Interviewer: The target is an (S)-ureidoglycine aminohydrolase cupin domain-containing protein, or possibly one domain of it: MEIKIEHQPSQEYLKDLGVFKWAIWEKEVSKFPWTYDTEETCYFLAGDVIVTPDGGQPVQMGKGDLVTFPAGMSCMWEIISDVKKHYYFF

The starting antibody Fv, numbered sequentially along each chain, is: VH: EVQLVESGGGLVQPGGSLRLSCAASGFTVSDYMMHWVRQAPGKGLEWVASIIPLLSMISYADSVKGRFTISADTSKNTAYLQMNSLRAEDTAVYYCARGPGASPSGLFHFAYWGQGTLVTVSS VL: DIQMTQSPSSLSASVGDRVTITCRASQSISSLFAWYQQKPGKAPKLLIYSASKLQSGVPSRFSGSRSGTDFTLTISSLQPEDFATYYCQQVDGGTLVRTFGQGTKVEIK

Predicted starting complex, target first:
């Protein structure tokens, strides 16, 4: 299972995906476990985050990243600075 | 064994308030997505509200937004639905539900259900 | 807004028949889709989640499938205990709003 990150995609690409029509989630500094039953794609407007898949290496992500979390992944989320992101669950 | 027991239903006048409780056992409420779903007499199912305590994520159906508040209390292992400004169309059996996966699942469907508590809003 | 059109509203079938119930979403192709069974006076029971995954304890004669925006519940060989009303349910992946279909009443001939 692999987290996919596209750093700083173009505004045109994000618009074509419809990202800015997706709802926004905000979360303060925190740490929590999570399991993805289905794929999530999100675009970070703010924040600095480390997501560590169970049995895998930590992955850093944040503002300006388009990130896809694979279905079936269990992980630990660590929010280092307050997050704001668009999201879509597939 | 996963169990959900709703309470707090009853007869209330329009404009009144009720608080429903969903006492959970066999799992820790704060680790799961918890839901309220209602069914008016002789009608279909209608989702009302959901909470994921770990994510501080709460969502409401448009029909209840601004009037109902979902919450969870870890120390009592209980989810709540505070219902204010009640209307006749809020009359229904209210079910508490939990997702199918293990803690802390992101599942968005209703795998475990309580037996329901009846709310009647009538003059 | 995603609208769910569930069909048929009711059906009659004999024990042993293959039964198919369909829900069509007006847009959006998310796997956040489930089927429920409800018997009179009882809470609903989850049958299928994530469009095609069988919930634990549900008989294998129940299956779910997806083709584009069409979602289907199939009972491969109808049993007397399958008399019930069936509801589809979707979750909008971008808002998490949940919508049920209006239900399908299955009656045993």
């Amino acid at each position: 299972m692999e987290i996919k990150i596209e750093h700083q995609p173009s505004q045109e690409y994000l618009k074509d995906l419809g990202v800015f029509k997706w709802a926004i989630w905000e979360k303060e500094v925190s740490k929590f476990p999570w399991t993805y039953d289905t794929e999530e794609t999100c675009y970070f407007l703010a924040g600095d985050v480390i997501v560590t898949p169970d049995g895998g290496q930590p992955v850093q992500m944040g503002k300006g990243d388009l990130v896809t979390f694979p279905a079936g992944m269990s992980c630990m989320w660590e929010i280092i600075s307050d997050v704001k992101k668009h999201y879509y669950f597939f | 064994e996963v169990q959900l027991v709703e309470s707090g239903g009853g007869l209330v006048q329009p404009g009144g308030s009720l608080r429903l409780s969903c006492a959970a056992s066999g799992f820790t409420v704060s680790d799961y997505m918890m839901h309220w779903v209602r069914q008016a007499p002789g009608k279909g199912l209608e989702w009302v509200a959901s909470i994921i305590p770990l994510l501080s994520m709460i969502s409401y159906a448009d029909s209840v937004k601004g009037r109902f508040t979902i919450s969870a209390d870890t120390s009592k292992n209980t989810a709540y639905l505070q219902m204010n400004s009640l209307r006749a169309e809020d009359t229904a059996v209210y079910y508490c539900a939990r997702g199918p996966g293990a803690s802390p699942s992101g599942l968005f469907h209703f795998a475990y259900w309580g037996q329901g508590t009846l709310v009647t809003v009538s003059s | 807004d995603i609208q769910m059109t569930q069909s048929p509203s009711s059906l009659s079938a004999s024990v042993g028949d293959r039964v198919t119930i369909t829900c069509r979403a007006s847009q959006s192709i998310s796997s956040l889709f489930a089927w429920y069974q409800q018997k009179p006076g009882k809470a609903p029971k989850l049958l299928i989640y994530s469009a095609s995954k069988l919930q634990s304890g549900v008989p294998s004669r129940f299956s779910g499938s997806r083709s584009g925006t069409d979602f289907t519940l199939t009972i491969s060989s109808l049993q007397p205990e399958d008399f019930a009303t069936y509801y589809c349910q979707q979750v909008d992946g971008g808002t998490l709003v949940r919508t049920f279909g209006q239900g399908t009443k299955v009656e045993i001939k």

Designer: All structures and binding effects here are computed and would need experiments to confirm them.

Interviewer: The first step is VH L107Y, in CDR-H3. Would it bind more weakly than the starting design, or more strongly?

Designer: More weakly, the prediction says. Leucine rests against target D37 and hydrogen-bonds to it through the backbone. Tyrosine gives up both contacts and lies against target W34, while VL L32 loses target F89. The larger ring may unsettle its neighbours, so the starting design remains the current lead.

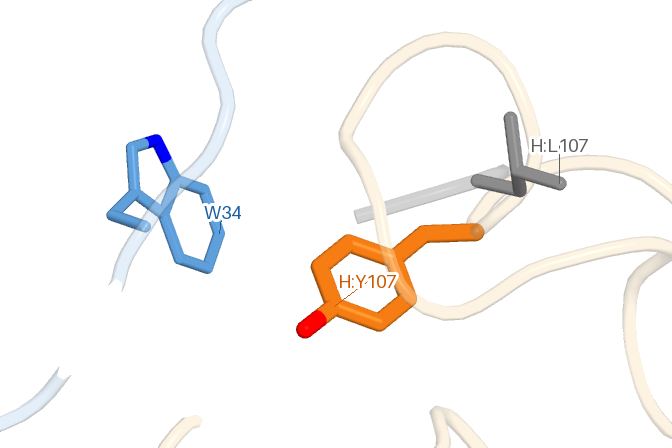
VH L107Y near target W34, with the old side chain gray, the new one orange and target residues blue. Throughout, dashed lines are the polar contacts of just the one model drawn; the text follows the consensus of the predictions, so the two can differ.

Interviewer: Is predicted binding worse or better with VH L55E, in CDR-H2?

Designer: Much worse. Leucine nestles among target W25, F32 and W34. Glutamate keeps a hydrogen bond to W25 and forms a salt bridge with target K27, but abandons the aromatic packing. VH I52 also loses W34, and VH S56 its bond to K27. An exposed salt bridge seems poor compensation for that hydrophobic contact.

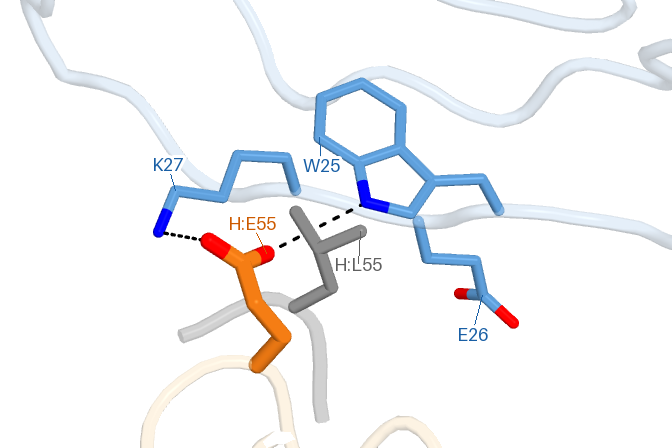
VH L55E with target W25, E26 and K27.

Interviewer: How would you class VH G106W + VL S30G + VL G93Y + VL L96M: stronger, weaker or no change?

Designer: A far weaker binder, as modelled. The two original glycines pair their backbones with target T35 and F89, respectively. Their aromatic replacements find new packing, both on target W34, but those pairings vanish and the antibody shifts. VL M96 lacks the leucine's contact with target Y87, and VL position 30 is marginal either way. Bulk may obstruct the backbone approach, though no substitution is tested alone.

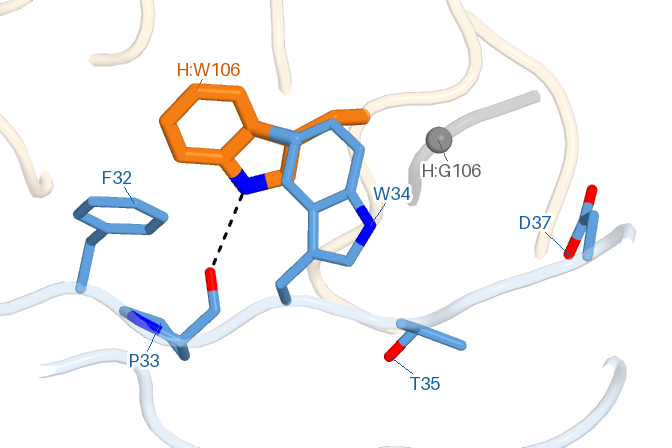
VH G106W with target F32, P33, W34, T35 and D37.

Interviewer: Does VH L55F + VH G106M + VH L107N + VL G94I enhance predicted binding?

Designer: No, it diminishes it greatly. All four original residues make backbone hydrogen bonds, to target W25, T35, D37 and A23 in that order. The variant has no reliable modelled placement, so I cannot describe new contacts or single out a cause.

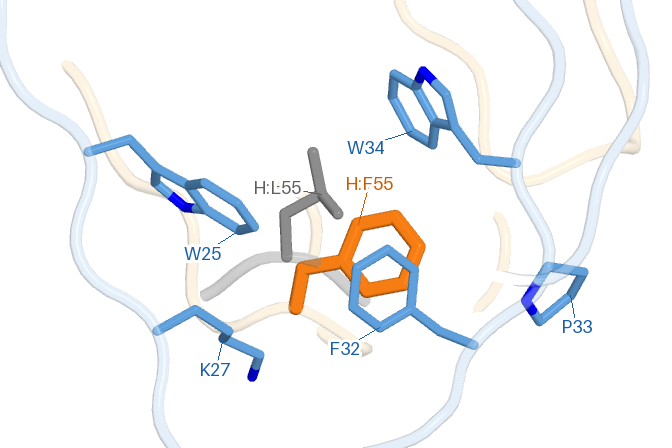
VH L55F with target W25, K27, F32, P33 and W34.

Interviewer: Would VH P104V, in CDR-H3, bind more weakly or more strongly than the current lead?

Designer: Probably neither; the predictions are roughly equal. Proline sits against target P33 and W34, whereas valine only grazes target T35 and D37. The proline's packing therefore looks dispensable. The current lead stays.

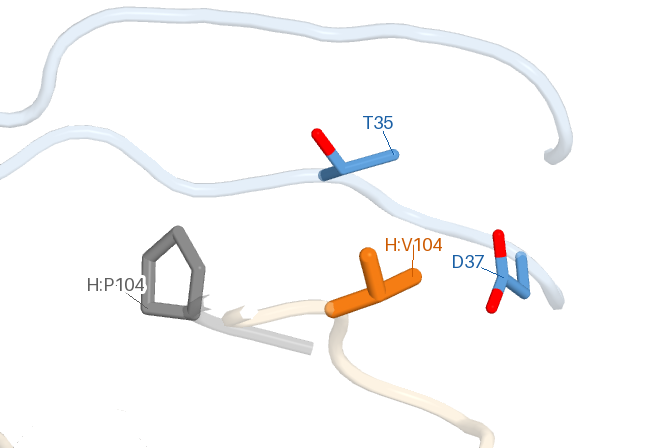
VH P104V with target T35 and D37.

Interviewer: Is binding expected to be worse or better with VH L54T, in CDR-H2?

Designer: Worse. Leucine covers target F32, and the shorter, more polar threonine does not. It gains a backbone hydrogen bond to target K27, but VH S56 loses its own bond to that lysine. The likely net cost is the hydrophobic contact.

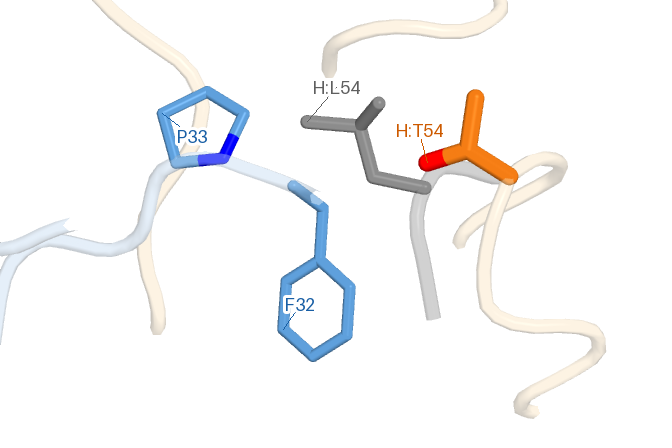
VH L54T with target F32 and P33.

Interviewer: Where does VH L55P + VH P104T + VL S28P + VL G93S fall: stronger, weaker or unchanged?

Designer: Far weaker, by prediction, and the antibody shifts. VH P55 leaves the aromatic cluster for target E26 and K27, losing the backbone bond to target W25. VL S93 still touches target F89 but loses glycine's backbone pairing with it. VH T104 gains such a pairing with target T35, and VL position 28 stays out of contact. The losses may outweigh that gain, but their shares cannot be separated.

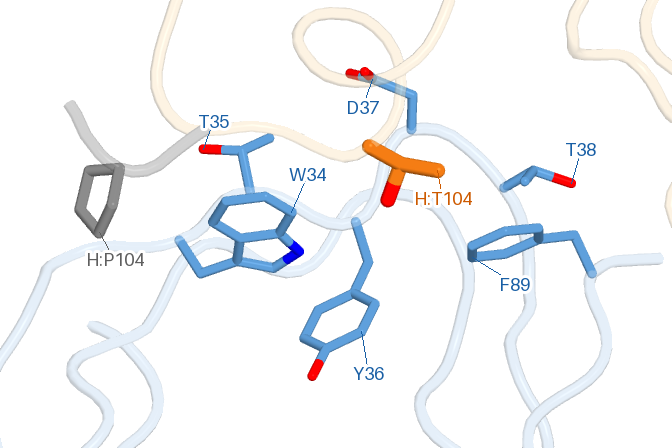
VH P104T with target W34, T35, Y36, D37, T38 and F89.

Interviewer: Is predicted binding enhanced by VL T95N, in CDR-L3?

Designer: Yes, and this becomes the current lead. Threonine and asparagine both only brush target A23 and Y87, and VH P104 loses its contact with target P33. The contacts do not explain the gain.

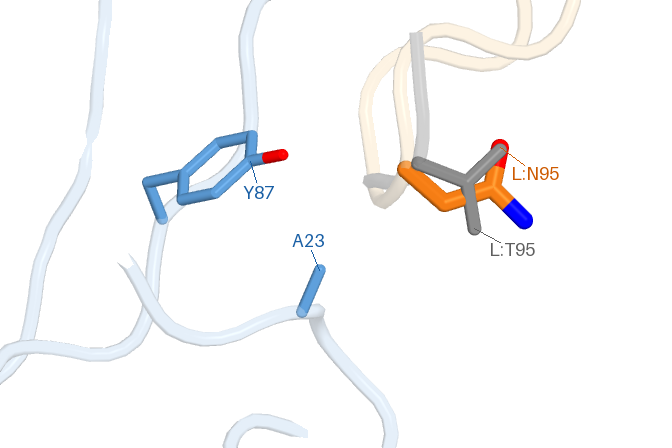
VL T95N with target A23 and Y87.

Interviewer: Would VH I52M + VH A102P + VH P104T + VH H109Y bind more weakly or more strongly than that lead?

Designer: More strongly, the model suggests, so all four carry forward. VH P104 only skims target T35 in the preceding lead. Threonine pairs with that backbone, hydrogen-bonds to target D37 and T38, and packs against target W34, Y36 and F89. Its small, hydroxyl-bearing side chain plausibly suits this mixed polar and aromatic site.

VH M52 keeps the isoleucine's contact with W34, VH P102 just reaches it, and VH position 109 remains clear of the target. CDR-H2 gives up some packing on target W25 and F32. The threonine is a tempting explanation, but it is not isolated, and it also appears in an earlier combination that fares badly.

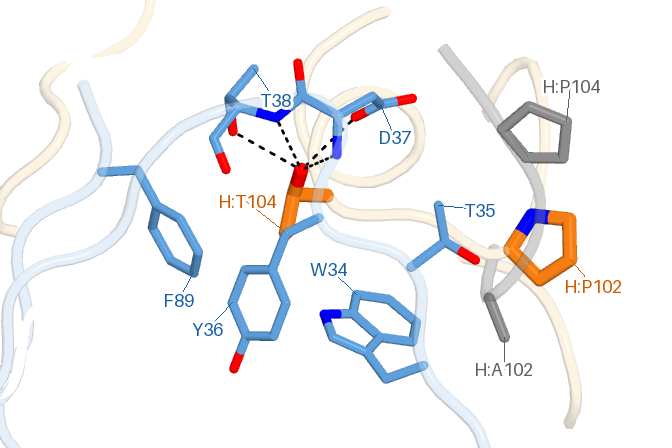
VH P104T and VH A102P with target W34, T35, Y36, D37, T38 and F89.

Interviewer: Is modelled binding worse or better with VL I29G, in CDR-L1?

Designer: Neither; it is about the same. Isoleucine leans on target Y88, while glycine scarcely reaches Y88 or target F90. That packing apparently contributes little, and the current lead keeps isoleucine.

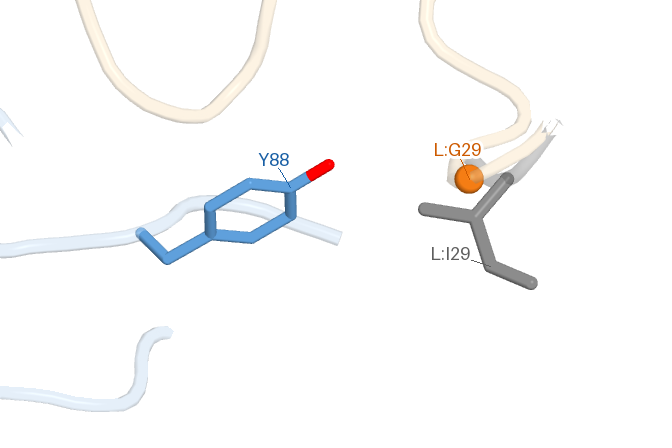
VL I29G with target Y88.

Interviewer: Sort VL G93V, in CDR-L3: stronger binder, weaker binder or no change?

Designer: A much weaker predicted binder. Valine touches target Y88 but loses glycine's backbone pairing with target F89. Across the interface, VH T104 loses its packing on target W34 and its bonds to target D37. Glycine probably permits a close approach or a backbone shape that side chains hinder, which also fits the combinations containing tyrosine or serine here.

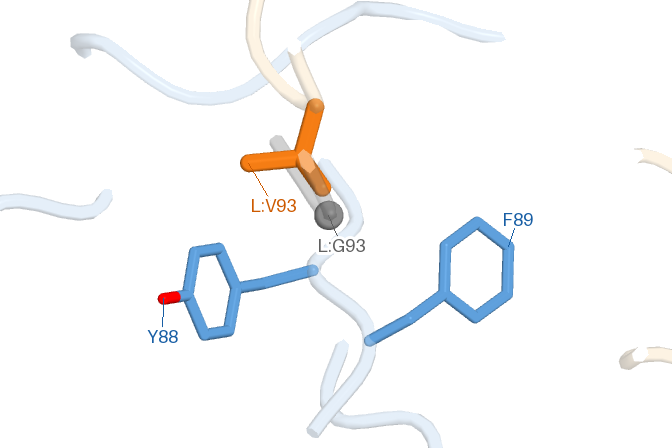
VL G93V with target Y88 and F89.

Interviewer: Is binding expected to improve with VH L55I + VH P102T + VH T104Y + VL G93D?

Designer: No, it falls sharply, and the model settles on no trustworthy arrangement. The changes replace the leucine against target F32 and W34, the threonine bonded to target D37 and T38, the glycine paired with target F89, and a peripheral proline. Several could matter, but there are no new contacts to judge.

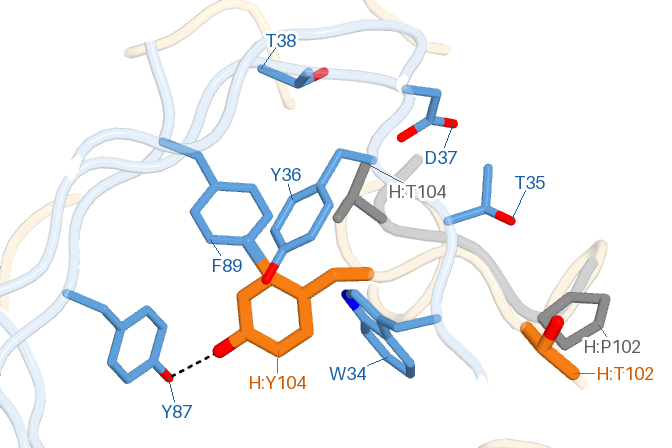
VH T104Y and VH P102T with target W34, T35, Y36, D37, T38, Y87 and F89.

Interviewer: Would VH P100I + VL S30V + VL V91T + VL G94S bind more weakly or more strongly than the current lead?

Designer: More strongly, in the prediction, making this the current lead. VL S94 preserves glycine's backbone pairing with target A23 and adds packing on target W22 and Y88, so a small side chain seems to fit. VL V30 drops the serine's contact with target F90. VH position 100 and VL position 91 make no steady contact before or after, though they could shape their loops. The credit belongs to the set.

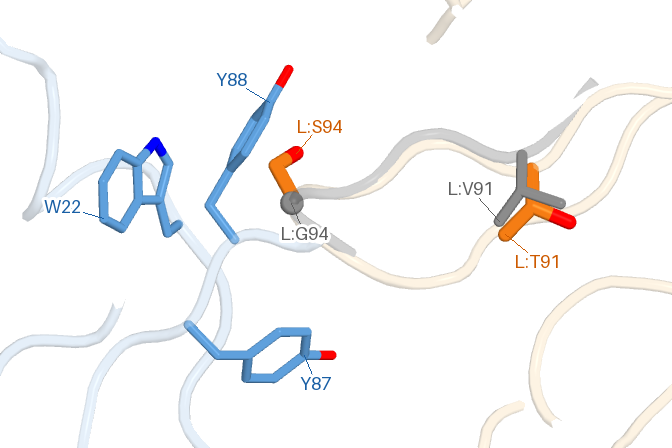
VL G94S and VL V91T with target W22, Y87 and Y88.

Interviewer: Is predicted binding worse or better with VL I29N?

Designer: Much worse. In this lead isoleucine only grazes target Y88, as does asparagine, so direct contact does not explain it. Farther away, VH T104 loses packing on target W34 and VH S56 on target K27. Since glycine is tolerated in the preceding lead, lost bulk is an unlikely cause; the polar amide may disturb the loop.

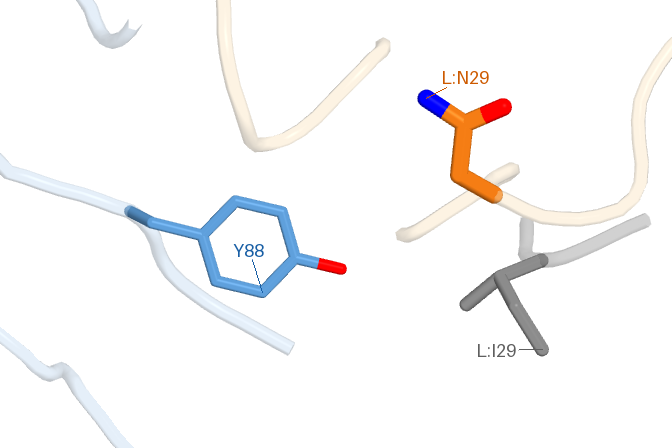
VL I29N with target Y88.

Interviewer: Which bin takes VH L54V + VH L107F + VL S31D + VL L96D: stronger, weaker or no change?

Designer: Far weaker, as computed. VH V54 keeps the backbone bond to target K27 that leucine now makes, but loses target F32, echoing threonine there. VL D96 gives up leucine's packing on target Y87 and F89, and VL D31 loses a faint touch on target F90. VH F107 contacts target W34 and F89 just as leucine does in this lead. Lost hydrophobic cover and added charge beside aromatic rings are plausible causes, neither isolated.

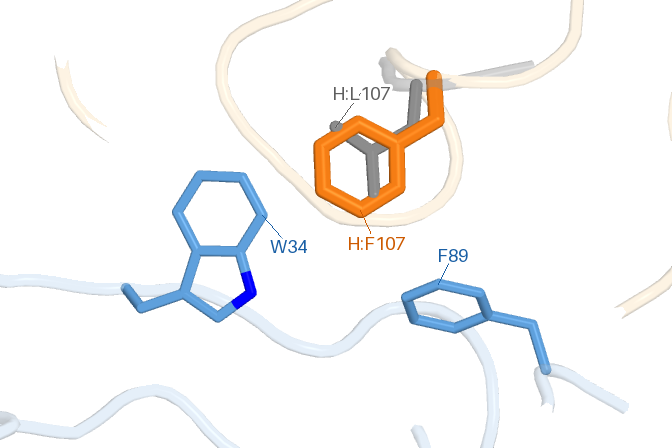
VH L107F with target W34 and F89.

Interviewer: Does VL I29L enhance modelled binding?

Designer: No, it is essentially unaltered. Leucine, like isoleucine, only skims target Y88. This fits a position that accepts nonpolar residues without depending on their target contact. Isoleucine stays.

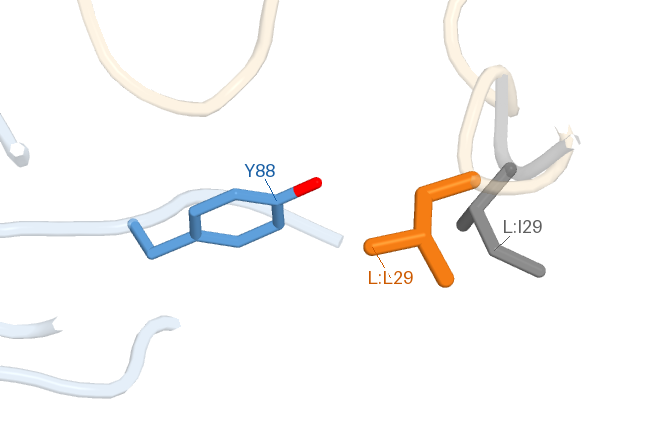
VL I29L with target Y88.

Interviewer: Would VH M52W + VH L55W + VH S103H + VH F108G bind more weakly or more strongly than the current lead?

Designer: Much more weakly, by prediction. Both tryptophans keep their predecessors' aromatic partners, yet the antibody shifts and VH T104 loses packing on target W34. VH H103 trades serine's hydrogen bond to target D37 for backbone contacts at target P33 and T35. VH G108 leaves target F89 without the phenylalanine's cover. Crowding on one side and a gap on the other could both contribute.

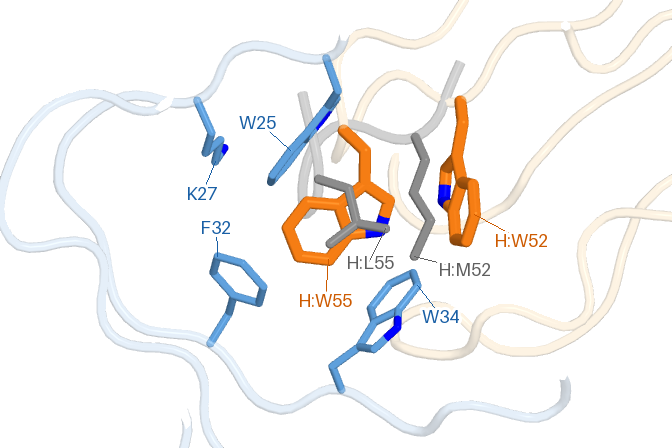
VH L55W and VH M52W with target W25, K27, F32 and W34.

Interviewer: Is binding expected to be worse or better with VH P102H, in CDR-H3?

Designer: Neither, really. Proline lightly touches target W34 and T35. Histidine packs against W34 and bonds to the backbone of target P33, while VH S56 loses packing on target K27. The added contacts bring no evident net benefit, so proline stays.

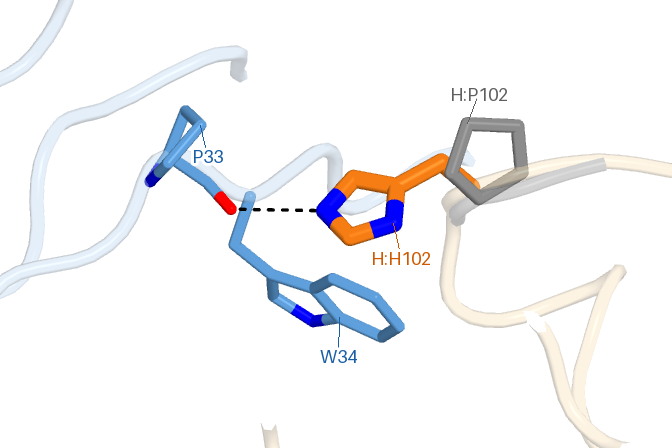
VH P102H with target P33 and W34.

Interviewer: Which design comes out best overall?

Designer: The current lead, which is predicted to bind far better than the start, with a confidently modelled interface. It carries VH I52M + P100I + A102P + P104T + H109Y and VL S30V + V91T + G94S + T95N.

Its sequence is: VH: EVQLVESGGGLVQPGGSLRLSCAASGFTVSDYMMHWVRQAPGKGLEWVASIMPLLSMISYADSVKGRFTISADTSKNTAYLQMNSLRAEDTAVYYCARGIGPSTSGLFYFAYWGQGTLVTVSS VL: DIQMTQSPSSLSASVGDRVTITCRASQSIVSLFAWYQQKPGKAPKLLIYSASKLQSGVPSRFSGSRSGTDFTLTISSLQPEDFATYYCQQTDGSNLVRTFGQGTKVEIK

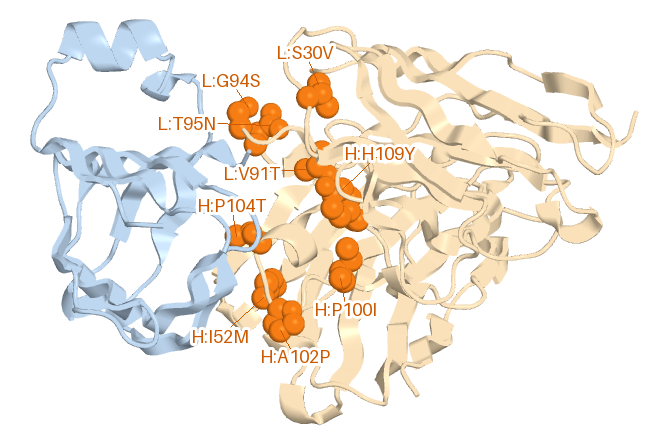
The final complex, with the target pale blue, the antibody pale orange and side chains that differ from the start as orange spheres.

Interviewer: What does this target want from a binder?

Designer: The predictions favor hydrophobic cover for its aromatic residues, together with close backbone pairing. Leucines at VH 54 and 55 cover target F32, with L55 and VH M52 on target W34 and VH M57 on target W25. VH L107, VH F108, VL L32 and VL L96 gather around target F89.

Small hydroxyl-bearing residues, VH S103, T104 and S105, serve the polar stretch around target D37, and VH S56 bonds to target K27. Backbone pairing with target F89 favors glycine at VL 93, while the pairing with target A23 accommodates serine at VL 94.

The predictions argue against shortening VH L54, charging VH L55, putting tyrosine at VH 107, giving VL G93 a side chain, or placing asparagine at VL 29. Extra contacts appear to offer little when they displace the hydrophobic packing and backbone bonds already there.